Substitutions in a minibinder against a clostridial DUF4315 family protein

The target was a DUF4315 family protein from Clostridia.

Target sequence: MSKEKTLRISEETEVMQATGVPAQETEEVSTALATEIIADLKKQLEEAKEEAKEWEESWNMCREQVRALSRQSDIISMVLRMDNVELLDLAFGFVRGCYNQQIKKEQEAENNGEM

Starting binder sequence: GLEEAFEELREELEEKMREVGVDEDTIEEVLDAYDETAEEILEAEKKHAGYYVILMIIKLNRIIQEGVKNPEILVKALNVLLEILEKMIEAIFA

Backbone model:
Amino acid sequence: MSKEKTLRISEETEVMQATGVPAQETEEVSTALATEIIADLKKQLEEAKEEAKEWEESWNMCREQVRALSRQSDIISMVLRMDNVELLDLAFGFVRGCYNQQIKKEQEAENNGEM
Amino acid sequence: GLEEAFEELREELEEKMREVGVDEDTIEEVLDAYDETAEEILEAEKKHAGYYVILMIIKLNRIIQEGVKNPEILVKALNVLLEILEKMIEAIFA
Repeated sequence: MSKEKTLRISEETEVMQATGVPAQETEEVSTALATEIIADLKKQLEEAKEEAKEWEESWNMCREQVRALSRQSDIISMVLRMDNVELLDLAFGFVRGCYNQQIKKEQEAENNGEM
Repeated sequence: GLEEAFEELREELEEKMREVGVDEDTIEEVLDAYDETAEEILEAEKKHAGYYVILMIIKLNRIIQEGVKNPEILVKALNVLLEILEKMIEAIFA
């Protein structure tokens, strides 16, 4: 493996020298090719980083929706077990206020074209 | 693969919804919406899969809350949905 690769490189060098191509021009071609490969690898790396960031954002958004659903289930369960009217009135007022605030924010976002 | 995982989750969703007492009409609506959105997830490019998962969550939650009138059954049904969604997100993103 290593011997064959070394031999192949040596043969390529001999051919270039035998054809009269100056070593400077050969080095310039090799440097240009290496620069292009490095640029392409950098582009691929940036694309992979962006894709990973989008993937993580999607994961977090999904988990936030699952958490919201979990809170809905928990709140319903707790309210079903309550039987004190004064405490239920207090809870109702708080939930109503939160609900109205959410609806108002959604209407404002829709009017501004954010949604 | 992912398609096989979605079929297994579909069977589990149906079985557990029925077990907790959700009516057959509501179960049918849930599974229809599951099938529609699951197909979209499977066909989506990976960077768009999360959008369709969110669409599934919203649709299934709405169907269950509109279809299940008994609040004790509703809580159980929502907990079933939560279990299925957590497994699905793991299958898609892990």

All structures described here, and all gains, losses and neutral effects, were computed rather than measured.

The first trial changed the binder's isoleucine 54 to glycine, in helix 3, and this form was predicted to perform far better than the starting design. The isoleucine had rested against target Met61 and Gln65, which glycine hardly reached. In the preceding binder loop, Lys46 gained a backbone hydrogen bond to target Trp59, and Lys47 gained a salt bridge to target Glu54. Removing the branched side chain may have let this region settle closer, although binder Phe93 lost some packing. Gly54 was carried forward.

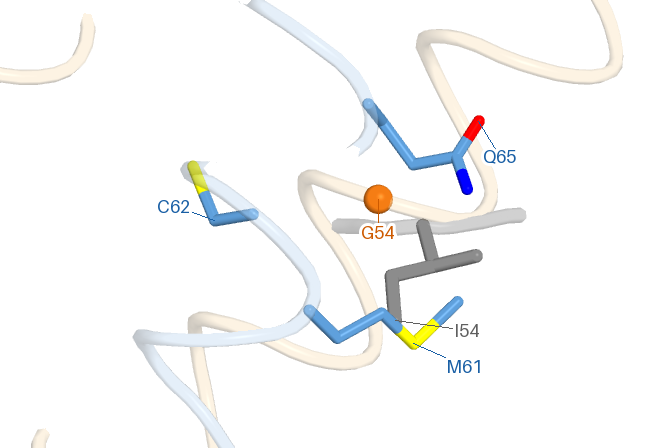
Isoleucine 54 to glycine, with the old side chain in gray, the new residue in orange, and target Met61, Cys62 and Gln65 in blue. These views use one predicted model apiece and draw its polar contacts as dashes; the text follows the consensus of the predictions, so the two can differ.

With valine 53 changed to phenylalanine, also in helix 3, the binder was expected to bind far worse than the best design so far. Both residues met target Cys62, but the binder loop lost its hydrogen bond to target Trp59 and Lys47's packing against target Glu51 and Trp55. The ring was probably too large to fit without displacing the loop. Val53 stayed.

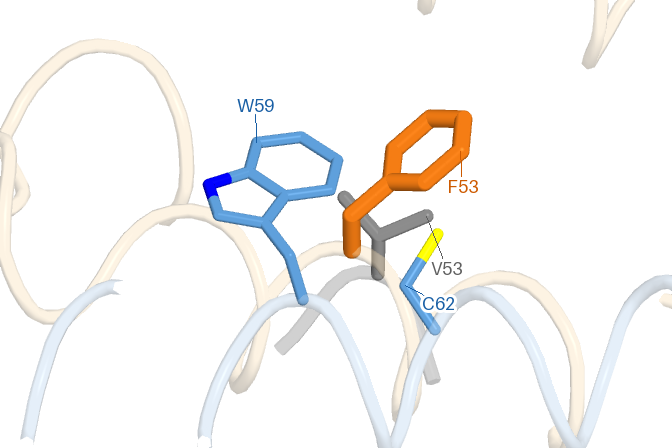
Valine 53 to phenylalanine, beside target Trp59 and Cys62.

Changing glycine 50 to proline, early in the binder's helix 3, neither raised nor lowered predicted affinity. Proline lay against target Ser58 and Trp59, but the glycine's backbone hydrogen bond to Ser58 disappeared, as did those from binder Lys46 and His48 to the target. New packing may have offset the lost bonds. The substitution was not kept.

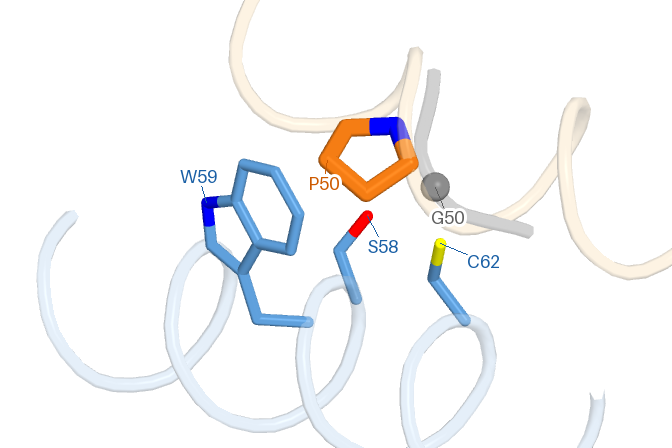
Glycine 50 to proline, with target Ser58, Trp59 and Cys62.

Glycine 54 to leucine, together with phenylalanine 93 to leucine in helix 4, was computed to be unfavorable for binding. Leu54 pressed against target Met61, Cys62 and Gln65, while Leu93 kept the phenylalanine's partners, target Trp55 and Trp59. The loop hydrogen bond and salt bridge that had arrived with Gly54 were lost. This suggested renewed crowding at position 54, though the smaller residue at 93 could also have contributed. Both were dropped.

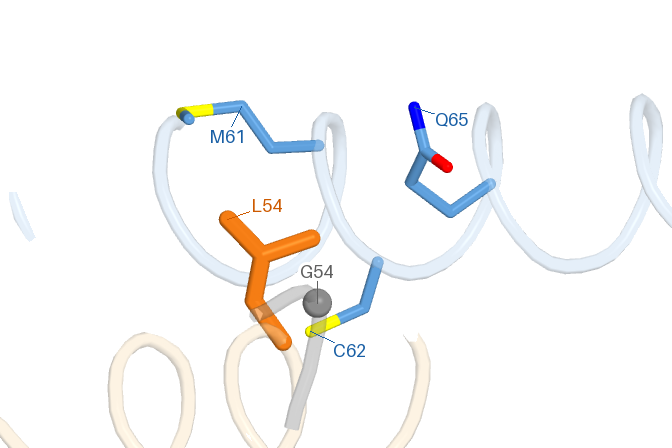
Glycine 54 to leucine, facing target Met61, Cys62 and Gln65.

A form with leucine 78 changed to methionine and leucine 85 to isoleucine, both in helix 4, performed better in the predictions than the best design so far. Met78 kept the leucine's contacts with target Leu69 and Ser73, and its longer, flexible chain also reached Gln72 and Ile76. Position 85 went from grazing target Leu69 to grazing Val66, and binder Ile57 gained contact with Leu69. The trial could not separate the two substitutions, and both were carried forward.

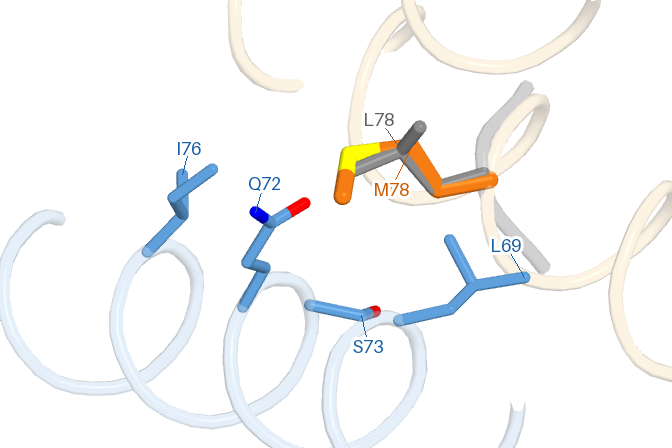
Leucine 78 to methionine, among target Leu69, Gln72, Ser73 and Ile76.

When isoleucine 57 was changed to asparagine in helix 3, the binder was predicted to bind far worse. Ile57 had sat against target Gln65, Val66 and Leu69, whereas the variant could not be placed on the target reliably. A polar amide was probably a poor match for this largely nonpolar patch. Ile57 was retained.

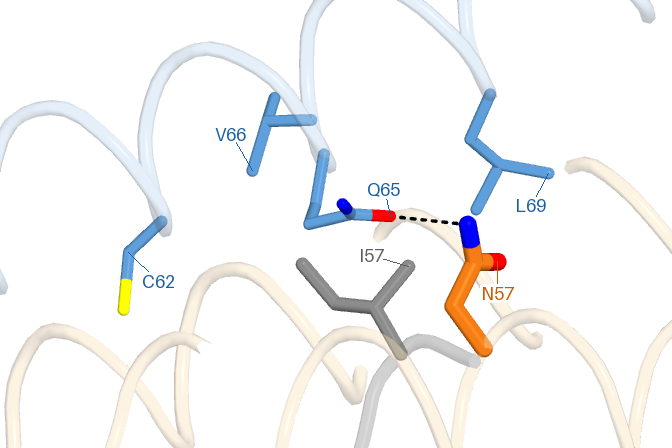
Isoleucine 57 to asparagine, with target Cys62, Gln65, Val66 and Leu69.

Modelled affinity was neither gained nor lost on changing glycine 54 to glutamine. The new side chain reached target Met61 and Gln65, and binder Ala49 met target Trp59, while the binder loop gave up backbone hydrogen bonds. There was evidently room for a side chain here, perhaps because glutamine can bend aside more easily than isoleucine or leucine. Gly54 stayed.

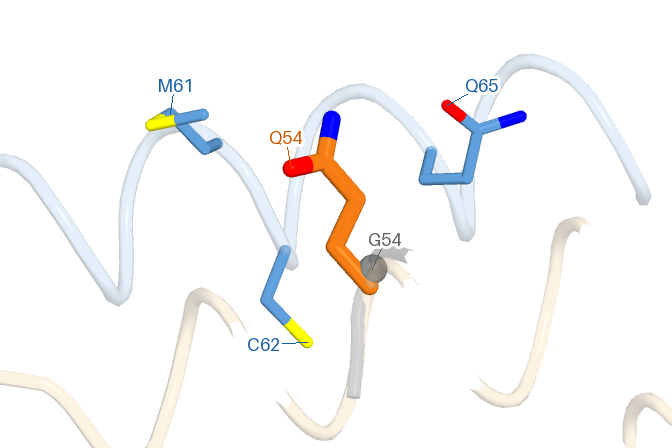
Glycine 54 to glutamine, near target Met61, Cys62 and Gln65.

Valine 30 to isoleucine, paired with methionine 78 to leucine, was predicted to be neutral for binding. Position 30, in the binder's helix 2, made no lasting target contact with either residue. Leu78 lost target Ile76 but held Leu69, Gln72 and Ser73. Methionine's extra reach therefore seemed dispensable, hinting that Ile85 had mattered in the earlier gain. Neither substitution was kept.

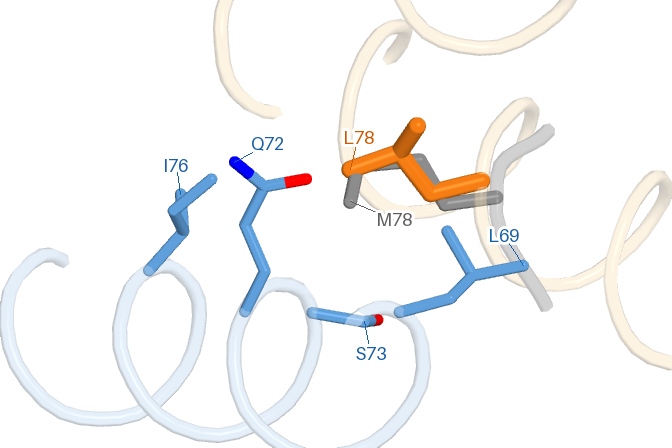
Methionine 78 to leucine, with target Leu69, Gln72, Ser73 and Ile76.

The isoleucine 58 to leucine form was computed to perform on a par with the best design so far. Both isomers leaned on target Gln65 from helix 3, so the exact branching appeared unimportant there, even though binder Tyr51 lost a backbone hydrogen bond with target Ser58. Ile58 remained.

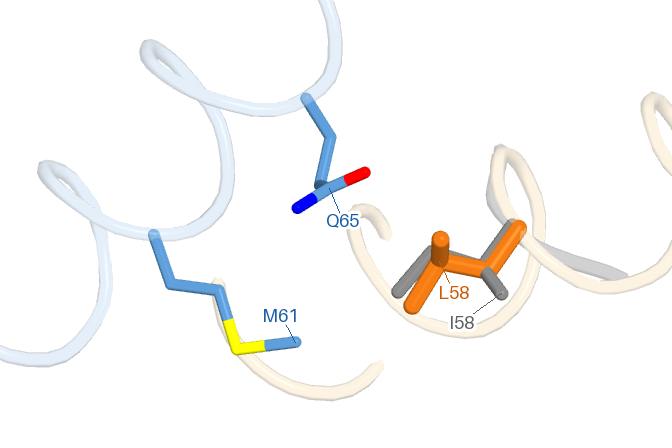
Isoleucine 58 to leucine, beside target Met61 and Gln65.

With histidine 48 changed to tyrosine in the loop, and methionine 78 to leucine, the binder was expected to bind far worse. His48 had made a backbone hydrogen bond to target Ser58, but tyrosine only brushed Ser58 and Met61, and Leu78 held only target Leu69. The loop found some new polar contacts while losing others, including the salt bridge to target Glu54. Since Leu78 had been tolerated before, tyrosine was the likelier cause. Both were dropped.

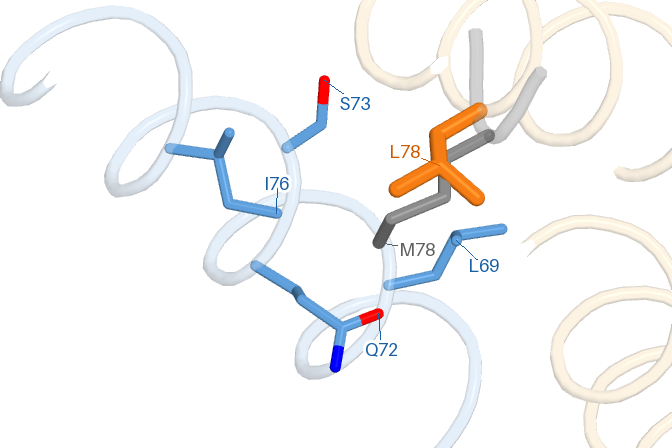
Methionine 78 to leucine, one of this trial's substitutions, with target Leu69, Gln72, Ser73 and Ile76.

As a result of changing threonine 26 to isoleucine and isoleucine 57 to phenylalanine, much predicted affinity was lost. No dependable bound arrangement emerged. Thr26, in helix 2, had made no stable target contact, so the simpler reading was that a rigid ring did not fit against target Gln65, Val66 and Leu69. An effect of Ile26 on the binder's fold could not be excluded, and neither was kept.

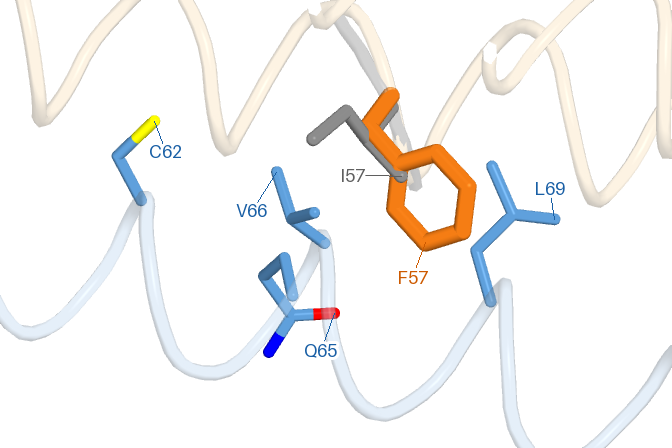
Isoleucine 57 to phenylalanine, laid onto the earlier design's pose, with target Cys62, Gln65, Val66 and Leu69.

Lysine 47 to asparagine in the loop, with alanine 49 to glutamine in helix 3, was predicted to be favorable for binding. Asn47 replaced the salt bridge to target Glu54 with a hydrogen bond, nestled against target Glu51, Glu54 and Trp55, and bonded backbone to backbone with Trp55. Gln49 lay against target Trp59, which alanine had only skimmed. This closer fit apparently outweighed the loss of backbone bonds to target Ser58 and Trp59, though neither substitution was tested alone. Both were carried forward.

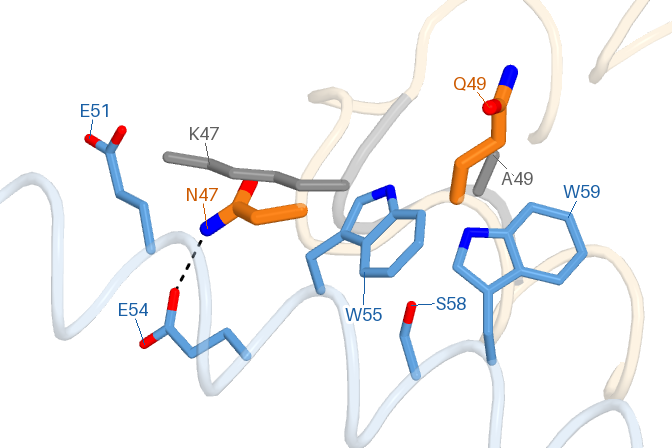
Lysine 47 to asparagine and alanine 49 to glutamine, with target Glu51, Glu54, Trp55, Ser58 and Trp59.

After leucine 82 was changed to glutamine in helix 4, the binder was expected to bind about equally well. Glutamine covered the same target residues, Leu69 and Ser70, presumably using its methylene groups in place of the leucine's nonpolar surface. Leu82 stayed.

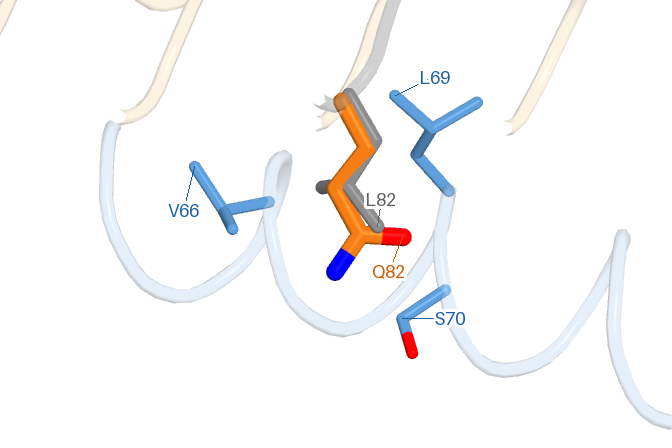
Leucine 82 to glutamine, near target Val66, Leu69 and Ser70.

Changing lysine 46 to leucine in the binder loop left computed affinity about where it was. Leucine made fuller contact with target Trp55 than lysine had, but the added packing brought no evident benefit, and the substitution was not adopted.

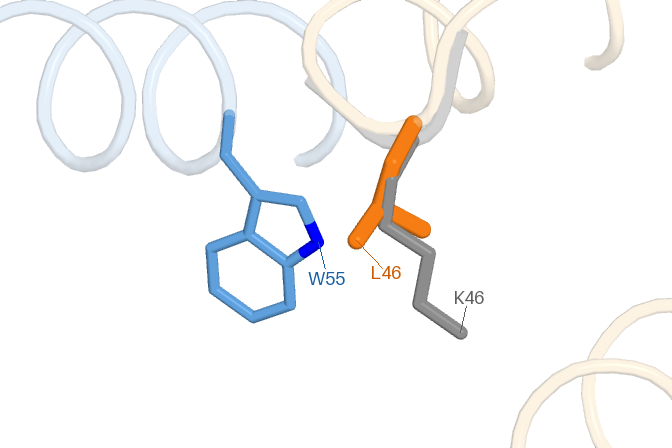
Lysine 46 to leucine, beside target Trp55.

Glycine 54 to lysine, combined with methionine 78 to glutamine, was modelled as neutral for binding. Lys54 lay along target Met61 and Gln65, much as glutamine had. Gln78 lost target Ile76, kept Leu69 and Ser73, and hydrogen bonded to Gln72. Both sites seemed to accept flexible polar residues, although opposing effects could have cancelled. Neither was kept.

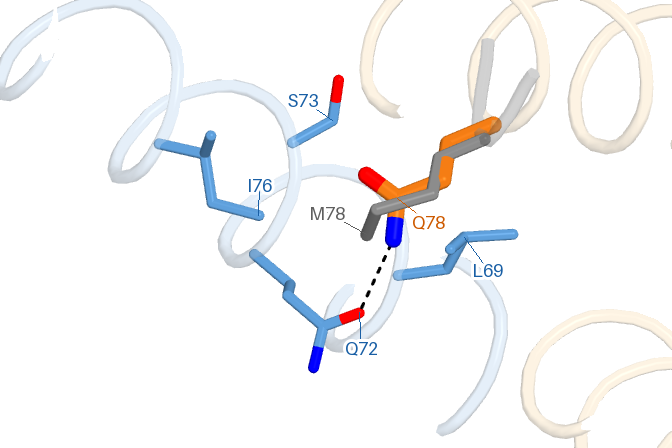
Methionine 78 to glutamine, among target Leu69, Gln72, Ser73 and Ile76.

A form with methionine 78 and isoleucine 92 each changed to tyrosine, in helix 4, was predicted to perform worse than the best design so far. Tyr78 missed target Ile76, while Tyr92 still met target Trp59. Binder Gln49 lost its contact with that tryptophan, and binder Gln65 lost its hydrogen bond to target Gln72. Either ring may have disturbed its neighbors, and both were dropped.

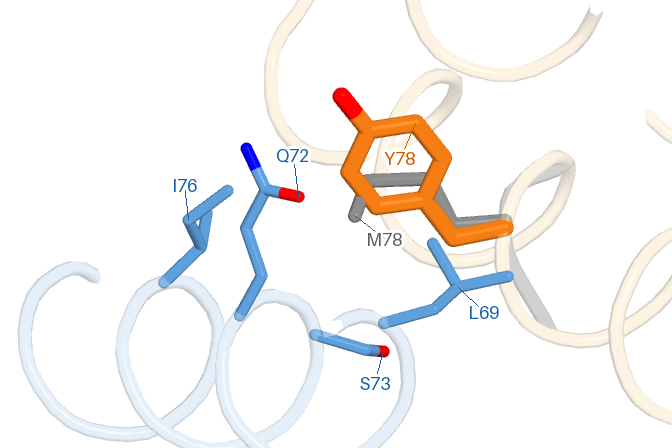
Methionine 78 to tyrosine, with target Leu69, Gln72, Ser73 and Ile76.

With asparagine 47 changed to lysine and glycine 54 to leucine, the binder was expected to bind worse. Lys47 regained the salt bridge to target Glu54 but gave up the packing and backbone bond with Trp55. Leu54 again met target Met61, Cys62 and Gln65, while binder Ile57 and Ile58 came away from that glutamine and Ile57 also lost target Val66. Either substitution could have been responsible, and neither was kept.

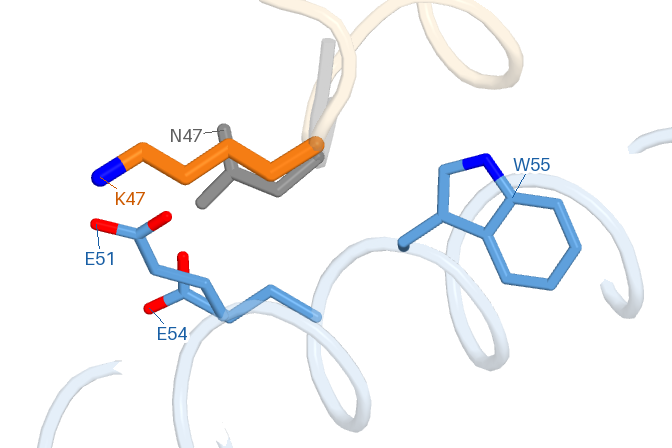
Asparagine 47 to lysine, facing target Glu51, Glu54 and Trp55.

The best design overall carried lysine 47 to asparagine, alanine 49 to glutamine, isoleucine 54 to glycine, leucine 78 to methionine and leucine 85 to isoleucine. It was predicted to bind far better than the start, with a confidently modelled interface.

Final binder sequence: GLEEAFEELREELEEKMREVGVDEDTIEEVLDAYDETAEEILEAEKNHQGYYVGLMIIKLNRIIQEGVKNPEILVKAMNVLLEIIEKMIEAIFA

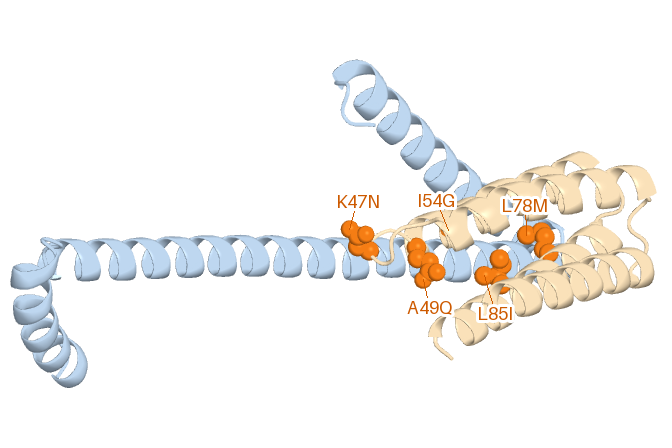
The final complex, with the target in pale blue, the binder in pale orange and the side chains that differ from the start as orange spheres.

The predictions favored a binder that covered the target's helical surface from Glu51 to Leu80 with mostly nonpolar side chains. In helix 3, they preferred a compact Val53 against target Trp59 and Cys62, and an aliphatic Ile57 against target Gln65, Val66 and Leu69. In helix 4, Ile89, Ile92 and Phe93 gathered around target Trp59, while Met78, Leu81 and Leu82 surrounded target Leu69, and Pro71 and Val75 covered the far end. Binder Asn61, Gln65 and Asn79 added hydrogen bonds to target Gln72 and Ser73.

The predictions also favored glycine or a flexible polar residue at binder position 54, Asn47 with Gln49 beside the target's tryptophans, and Ile85 paired with methionine or leucine at 78. Positions 46, 50, 58 and 82 tolerated the alternatives tried. They disfavored isoleucine at 54, phenylalanine at 53 and asparagine at 57. On the weaker evidence of paired substitutions, they also argued against leucine at 54, phenylalanine at 57, tyrosine at 48, and tyrosines at 78 and 92 together.